Designing a minibinder against a Bacillaceae DUF4274 domain-containing protein

The target is a DUF4274 domain-containing protein from Bacillaceae, possibly a single domain of it: MDKQNINVLEQLLYYTDKINILSHLSKMDNPLMLHFFAANYNWNNGFDIPMAILENKTCDFGTGLLMFHYADGFRMLENPNGGTDHSLEHWGYFLNKVYHKLVNKEFKSQKISFDPGLTKVQRYKLQKINPDLPELLISQSPGVVVDIPAI

The starting design is a minibinder of 94 residues: MSEISEEFKEKLEDFVENRENYTIEDLQDLLDDFIDELLEKEGQNESIINIRQKGGRLVRAVRNKKSDEEVKKYAEQVKEAVEEQEEKYLKSLQ

This is the structural model for those sequences.
Amino acid sequence: MDKQNINVLEQLLYYTDKINILSHLSKMDNPLMLHFFAANYNWNNGFDIPMAILENKTCDFGTGLLMFHYADGFRMLENPNGGTDHSLEHWGYFLNKVYHKLVNKEFKSQKISFDPGLTKVQRYKLQKINPDLPELLISQSPGVVVDIPAI
Amino acid sequence: MSEISEEFKEKLEDFVENRENYTIEDLQDLLDDFIDELLEKEGQNESIINIRQKGGRLVRAVRNKKSDEEVKKYAEQVKEAVEEQEEKYLKSLQ
């Protein structure tokens, strides 16, 4: 990751207002930059920005998987027949969107590997509760393992 | 709430300082147990999701055998996320 790209990410993450972040993300055509942005994102800033990453045409499957797990998609998998309640509406909407895109493979690339990192106990308990869960959601995604910078 | 968060931060610091005594599964369990406790008391919210993200980054750094300096940086980010969550929670009580 070159120094210029890290500086761009730092500016977007910490020194740019939401409207300008969304504008920049809509034009971003570098899947690794999207992945690093998603990995460093402060979720206290809401779900509009993660949604924009997800809807960017260059968003990698591994970035989708990262956001699914970082947004605590494990909770969704533990409760396969539960809906989102009203207090969690934005979270539920985002997770359902990511889930749909991951399961239906609606990403144009699988170049960046992400490992959800579930323990054997977590996998066992989840598969017991949700025996029909798609394995791809709890497995390392295809692609190159990348060094995510701490920004 | 602050007791639980302080206990978590102490355990995290112990993990970082004494990594040879722990497995990656120990770190994952520490994070999951803390997040579960927050979820039980508050329900899912953006601050808890932020802690999950920073925790995931720390776990990944440890799994990929990053330097002690990098692991400490990620651990500091987890602690910052916890402190942000505490601040928001206390404000919600006023």

Every structure and every effect on binding described here is computed, not measured.

The site on the target has a polar stretch at N40, N42 and N44, and an aromatic patch formed by W43, F47, Y70 and W91. The charged residues D72 and R75 border the patch, and loops around F114 and from D147 to I151 extend the surface. The starting binder lays helix 3 across this site, with support from helices 2 and 4 and the connecting loops. Each variant is made from the best design so far, the incumbent, and is compared with it.

The first variant combines D36Q and E46W. In the incumbent, D36 on helix 2 forms a salt bridge with target R75, and E46 on helix 3 rests against target F47. The modeled complex suggests that the pair loosens binding. The variant has no reliable placement on the target, so its contacts cannot be read. Removing the salt bridge and adding a bulky indole are both plausible costs, but their effects cannot be separated.

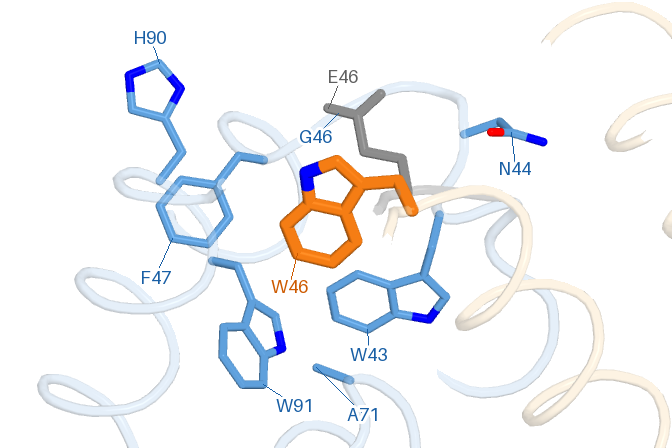
Binder substitution E46W is shown near target W43, N44, F47 and W91, with the old side chain in gray, the new one in orange and target residues in blue. These views use one predicted model apiece and draw its polar contacts as dashes; the text follows the consensus of the predictions, so the two can differ.

I49P and R57E both alter helix 3. Binder I49 sits among target W43, F47, A71 and W91, while binder R57 lies against target Y70 and hydrogen bonds to N40 and the backbone of P149. The prediction for this pair is strongly unfavorable, and no dependable bound arrangement emerges. Proline can disrupt a helix, and glutamate reverses the charge of arginine and lacks its hydrogen bond donors, so either substitution could be responsible.

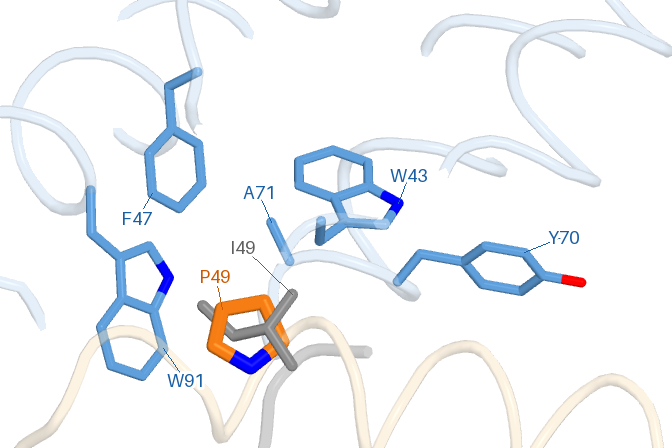
Binder substitution I49P is shown with target W43, F47, Y70, A71 and W91.

R52K changes a helix 3 arginine that lies against target D72 and forms a salt bridge with it, close to the like charge of target R75. The predicted effect on binding is strongly favorable, and this variant becomes the incumbent. Lysine keeps the same contacts, including the proximity to R75. Further along the helix, binder R57 gains a hydrogen bond to the backbone of target I148, and binder R60 gains one to target Y70. The smaller cationic group may let the helix settle better, although the local contacts do not explain so large a gain.

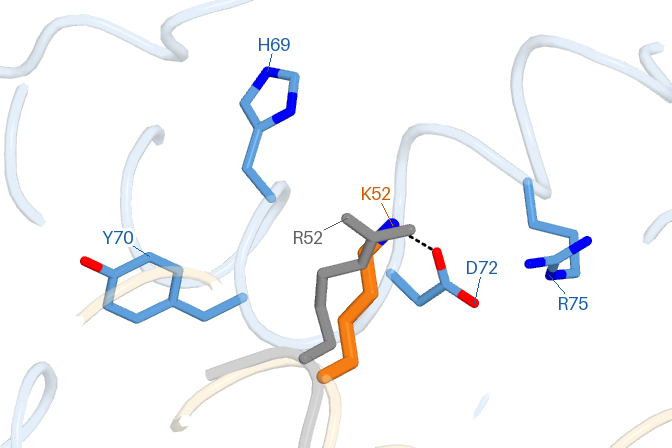
Binder substitution R52K is shown with target H69, Y70, D72 and R75.

E46F replaces the binder glutamate that rests against target F47, with no accompanying change. It is predicted to make for a much worse binder. The ring touches target N44, G46 and F47, but hydrogen bonds disappear elsewhere: from binder Q53 and R57 to the backbones of target A38 and I148, and from binder R60 to target Y70. A large aromatic group here may shift the rest of helix 3, a reading that also fits the variant containing E46W.

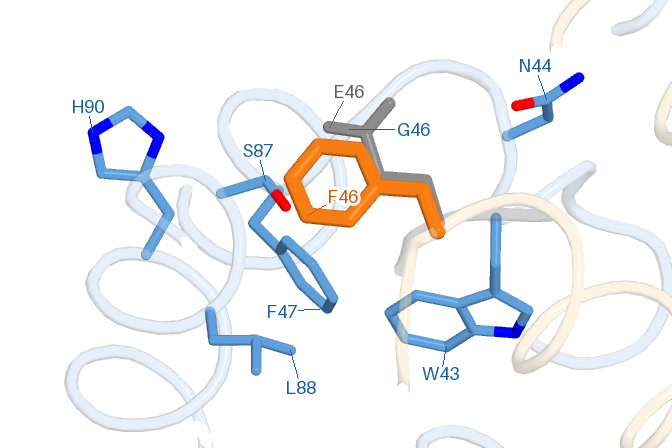
Binder substitution E46F is shown with target residues including W43, N44, G46 and F47.

N45F lies in the loop before helix 3, where the binder asparagine only grazes target L88. The substitution is predicted to weaken binding greatly. Phenylalanine reaches target R75, L88 and W91, while binder L39 loses its contact with R75 and binder Q44 loses its hold on target D72 and W91. The ring appears to win its place by displacing neighbors that already use this surface.

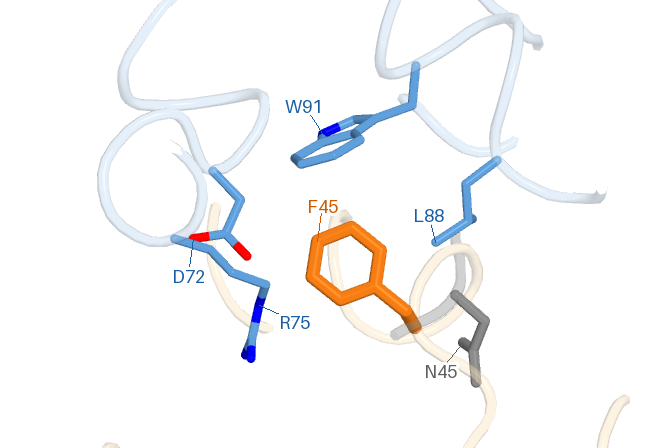
Binder substitution N45F is shown with target D72, R75, L88 and W91, with the old binder superimposed on the new pose.

S47E changes a helix 3 serine that hydrogen bonds to target N44 through both its side chain and its backbone. With glutamate in the binder here, predicted affinity falls sharply. The backbone bond survives and the new side chain lies against N44, but the side-chain bond is gone. Binder E84 also loses contact with N44, and binder R60 loses its bond to target Y70. A long, charged residue probably fits poorly so close to the target.

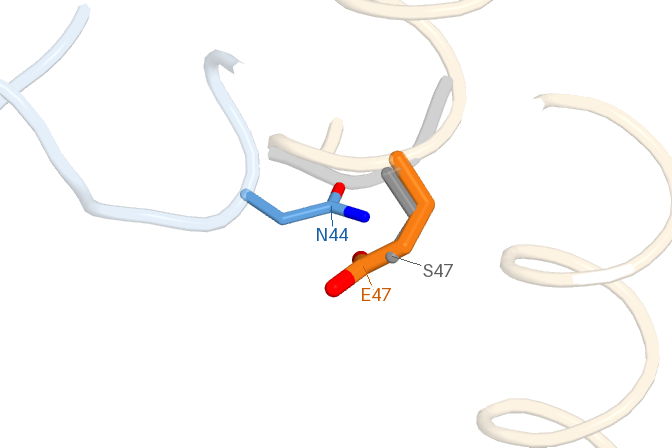
Binder substitution S47E is shown beside target N44.

K54V replaces a helix 3 lysine that hydrogen bonds to the backbone of target N40. The modeled complex suggests much looser binding. Valine makes no lasting contact with the target. Binder R57 moves its bond from the side chain of N40 to the backbone and loses target Y70 and I148. New contacts from binder D32 to target Q122 and from binder E46 to target N44 do not compensate. The reach of lysine may help hold this part of the helix in register, and the low helix propensity of valine could add to the cost.

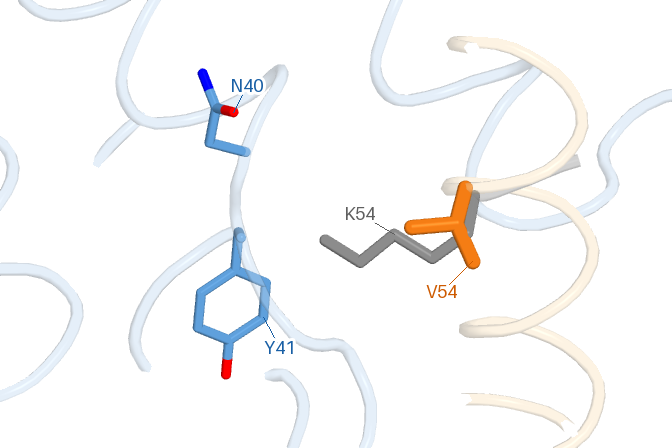
Binder substitution K54V is shown with target N40 and Y41.

N50K alters a helix 3 asparagine that fits against target N42 and W43, hydrogen bonding to N42 and to the backbone of W43. The computed result is strongly unfavorable, and the variant cannot be placed on the target with confidence. A short amide can both donate and accept hydrogen bonds, whereas lysine is longer, charged and only a donor, so it probably cannot reproduce this fit.

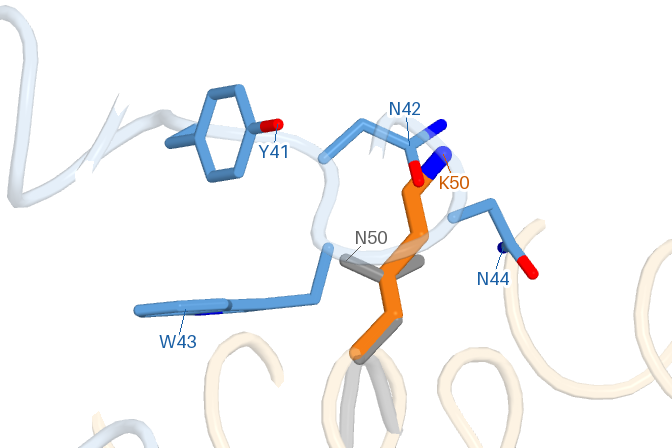
Binder substitution N50K is shown with target Y41, N42, W43 and N44, with the variant superimposed on the earlier design's pose.

Q44L and S47A come together. Binder Q44, in the loop before helix 3, touches target W91 and hydrogen bonds to D72, while its backbone bonds to target S87. Binder S47 bonds to target N44. The predicted effect of the pair is strongly favorable, and both substitutions join R52K in the incumbent. L44 lies against target R75 and W91. A47 only brushes target N44, which binder E46 and N50 now also contact. Binder Q53 gives up its bonds to the backbones of target A38 and Y41, and binder K54 its bond to the backbone of N40.

Leucine plausibly suits the tryptophan ring and the aliphatic stem of arginine, while alanine favors a helix and takes little room. Neither can be credited alone. The result does suggest that the trouble with S47E is size or charge more than the missing serine hydroxyl.

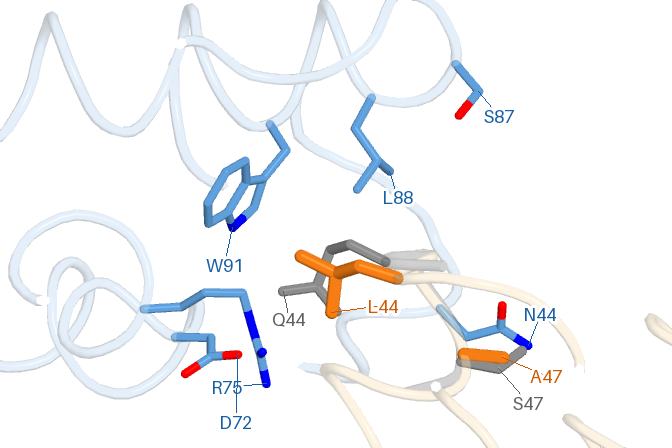
Binder substitutions Q44L and S47A are shown with target N44, D72, R75, S87, L88 and W91.

L39V shortens a helix 2 side chain that leans on target R75. It is predicted to make for a worse binder. Valine still touches R75, binder Q28 and D32 pick up target Q122, and binder R57 bonds to the backbone of target I148. Binder K52 is no longer close to the charge of R75, but binder E46 and N50 lose their packing against target N44. These mixed changes give no clear explanation, though a shorter, branched residue may alter how the binder sits.

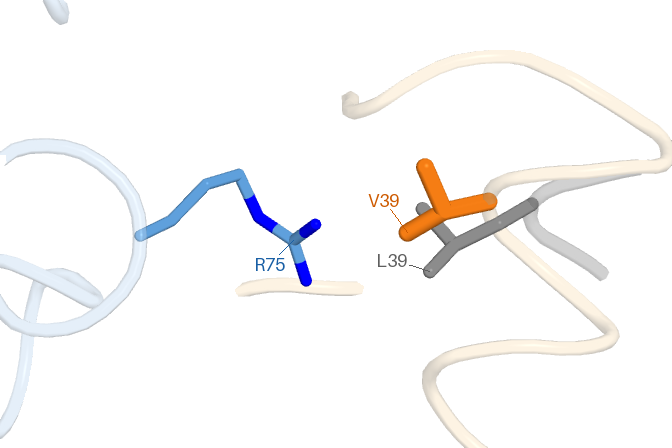
Binder substitution L39V is shown beside target R75.

R57Y replaces the helix 3 arginine that now bonds to target N40 and the backbones of A39 and P149 while lying against Y70. The substitution is predicted to weaken binding greatly, and it leaves no trustworthy model of the contacts. Tyrosine could in principle pack against another aromatic ring, but it cannot donate hydrogen bonds in several directions as arginine does. Together with the variant containing R57E, this suggests that arginine matters as a bridge between separate parts of the target.

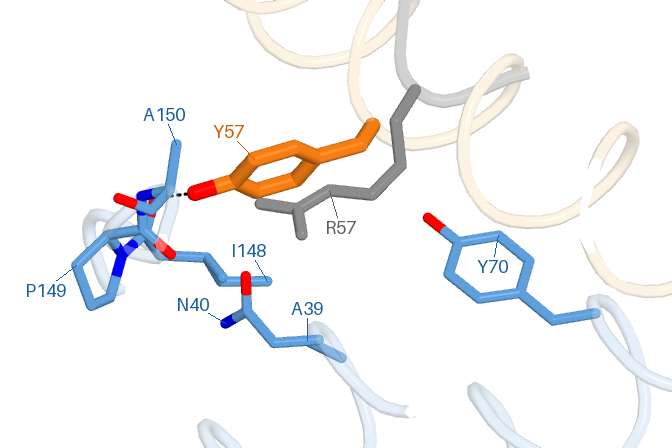
Binder substitution R57Y is shown with target A39, N40, Y70, I148, P149 and A150.

G56M and K88E change a helix 3 glycine with no persistent target contact and a helix 4 lysine that hydrogen bonds to target N44. With both in the binder, predicted affinity roughly holds, and the incumbent stays. Methionine reaches target H69 and Y70, while E88 hardly meets N44. Binder E84 takes up packing and hydrogen bonding with N44, and binder R60 loses its bond to the backbone of target P116. Gains and losses may cancel, or each substitution may simply matter little.

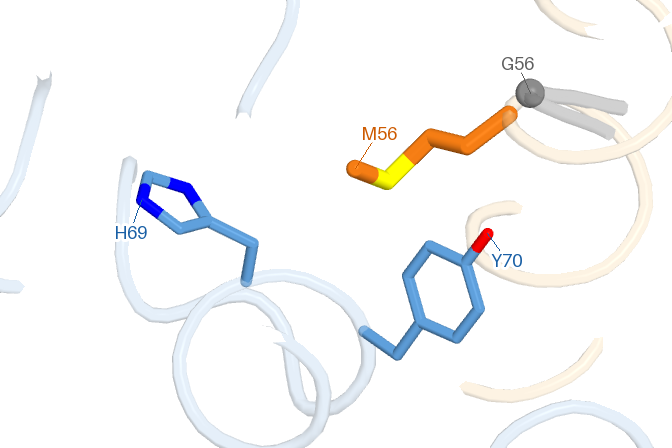
Binder substitution G56M is shown with target H69 and Y70.

T23K changes a binder loop residue that has no regular contact with the target. The modeled complex suggests essentially unchanged binding, and the substitution is not carried forward. Lysine finds no partner either, as expected of a position away from the interface.

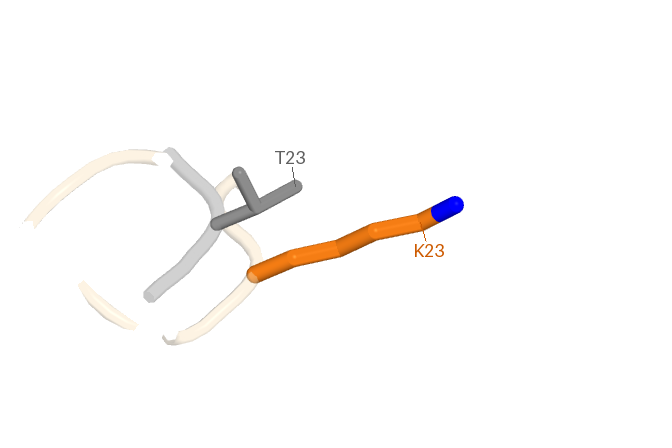
Binder substitution T23K is shown, with no target residue near enough to be drawn.

N50E replaces the binder asparagine that now lies against target N42, W43 and N44 and bonds to N42 and the W43 backbone. The prediction is strongly unfavorable. Glutamate keeps the packing against N42 and a bond to the W43 backbone, but loses the bond to N42 and the remaining packing. Binder E46, K54 and R60 also lose contacts with target N44, the Y41 backbone and F114, respectively. Since longer residues of either charge fare badly here, the position probably calls for a compact, neutral amide.

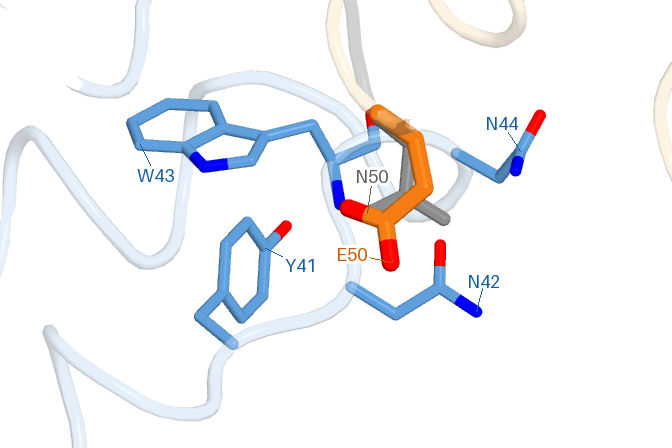
Binder substitution N50E is shown with target Y41, N42, W43 and N44.

K66P changes a binder loop lysine that forms a salt bridge with target D147. It is predicted to make for a worse binder. Proline has no sustained contact with the target, and binder Q53 loses its bond to the backbone of target A39. The missing salt bridge is the simplest explanation, though proline may also reshape the loop between helices 3 and 4.

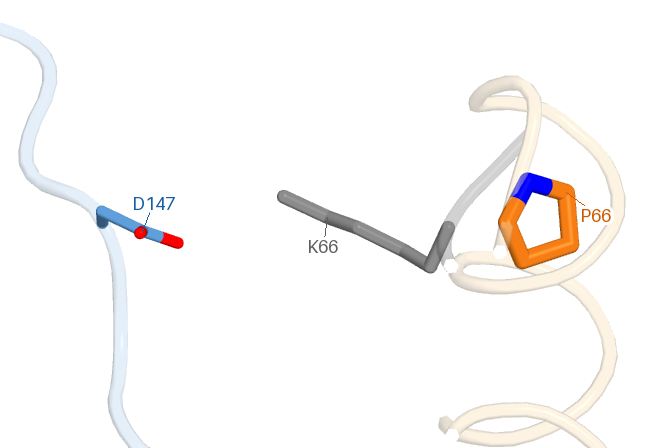
Binder substitution K66P is shown beside target D147.

The best design overall carries Q44L, S47A and R52K. It is predicted to bind far better than the starting design, and its interface is modeled with confidence.

Its sequence is: MSEISEEFKEKLEDFVENRENYTIEDLQDLLDDFIDELLEKEGLNEAIINIKQKGGRLVRAVRNKKSDEEVKKYAEQVKEAVEEQEEKYLKSLQ

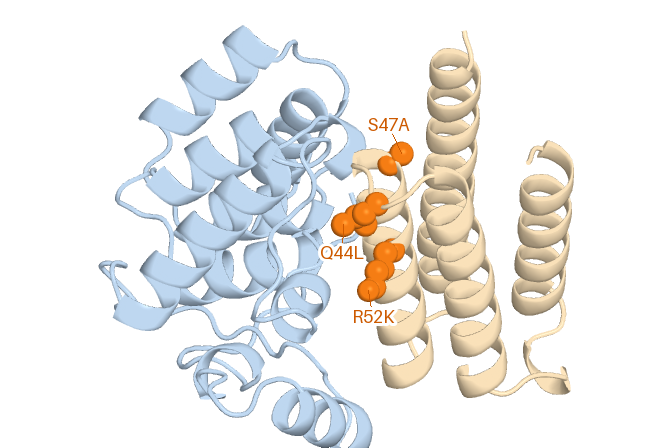
The whole final complex is shown with the target in pale blue, the binder in pale orange and the side chains that differ from the start as orange spheres.

The predictions favor a binder whose helix 3 combines hydrophobic packing with well-placed hydrogen bonds, many of them to the target backbone. Binder I49 sits against target W43, A71 and W91, though it is never varied alone. Single substitutions support a neutral asparagine at binder position 50 for target N42 and W43, a long donor such as lysine at 54 for the backbone near target Y41, and arginine at 57 to span target A39, N40, Y70 and P149. At binder position 52, facing target D72 and R75, lysine is much preferred to arginine. Binder Q53 and R60, along with K73, Y74, Q77 and E84 on helix 4, also make contacts, but their importance is untested.

Around this core, the predictions favor leucine at binder position 44 together with a small alanine at 47, leucine over valine at 39, and lysine at 66 to pair with target D147. They disfavor aromatic bulk at binder positions 45 and 46, glutamate at 47, a longer charged residue at 50, and replacements that strip the cationic donors from 54, 57 or 66. Extra contacts from a new side chain are a poor guide on this surface, because they often come at the expense of contacts the rest of the binder already makes.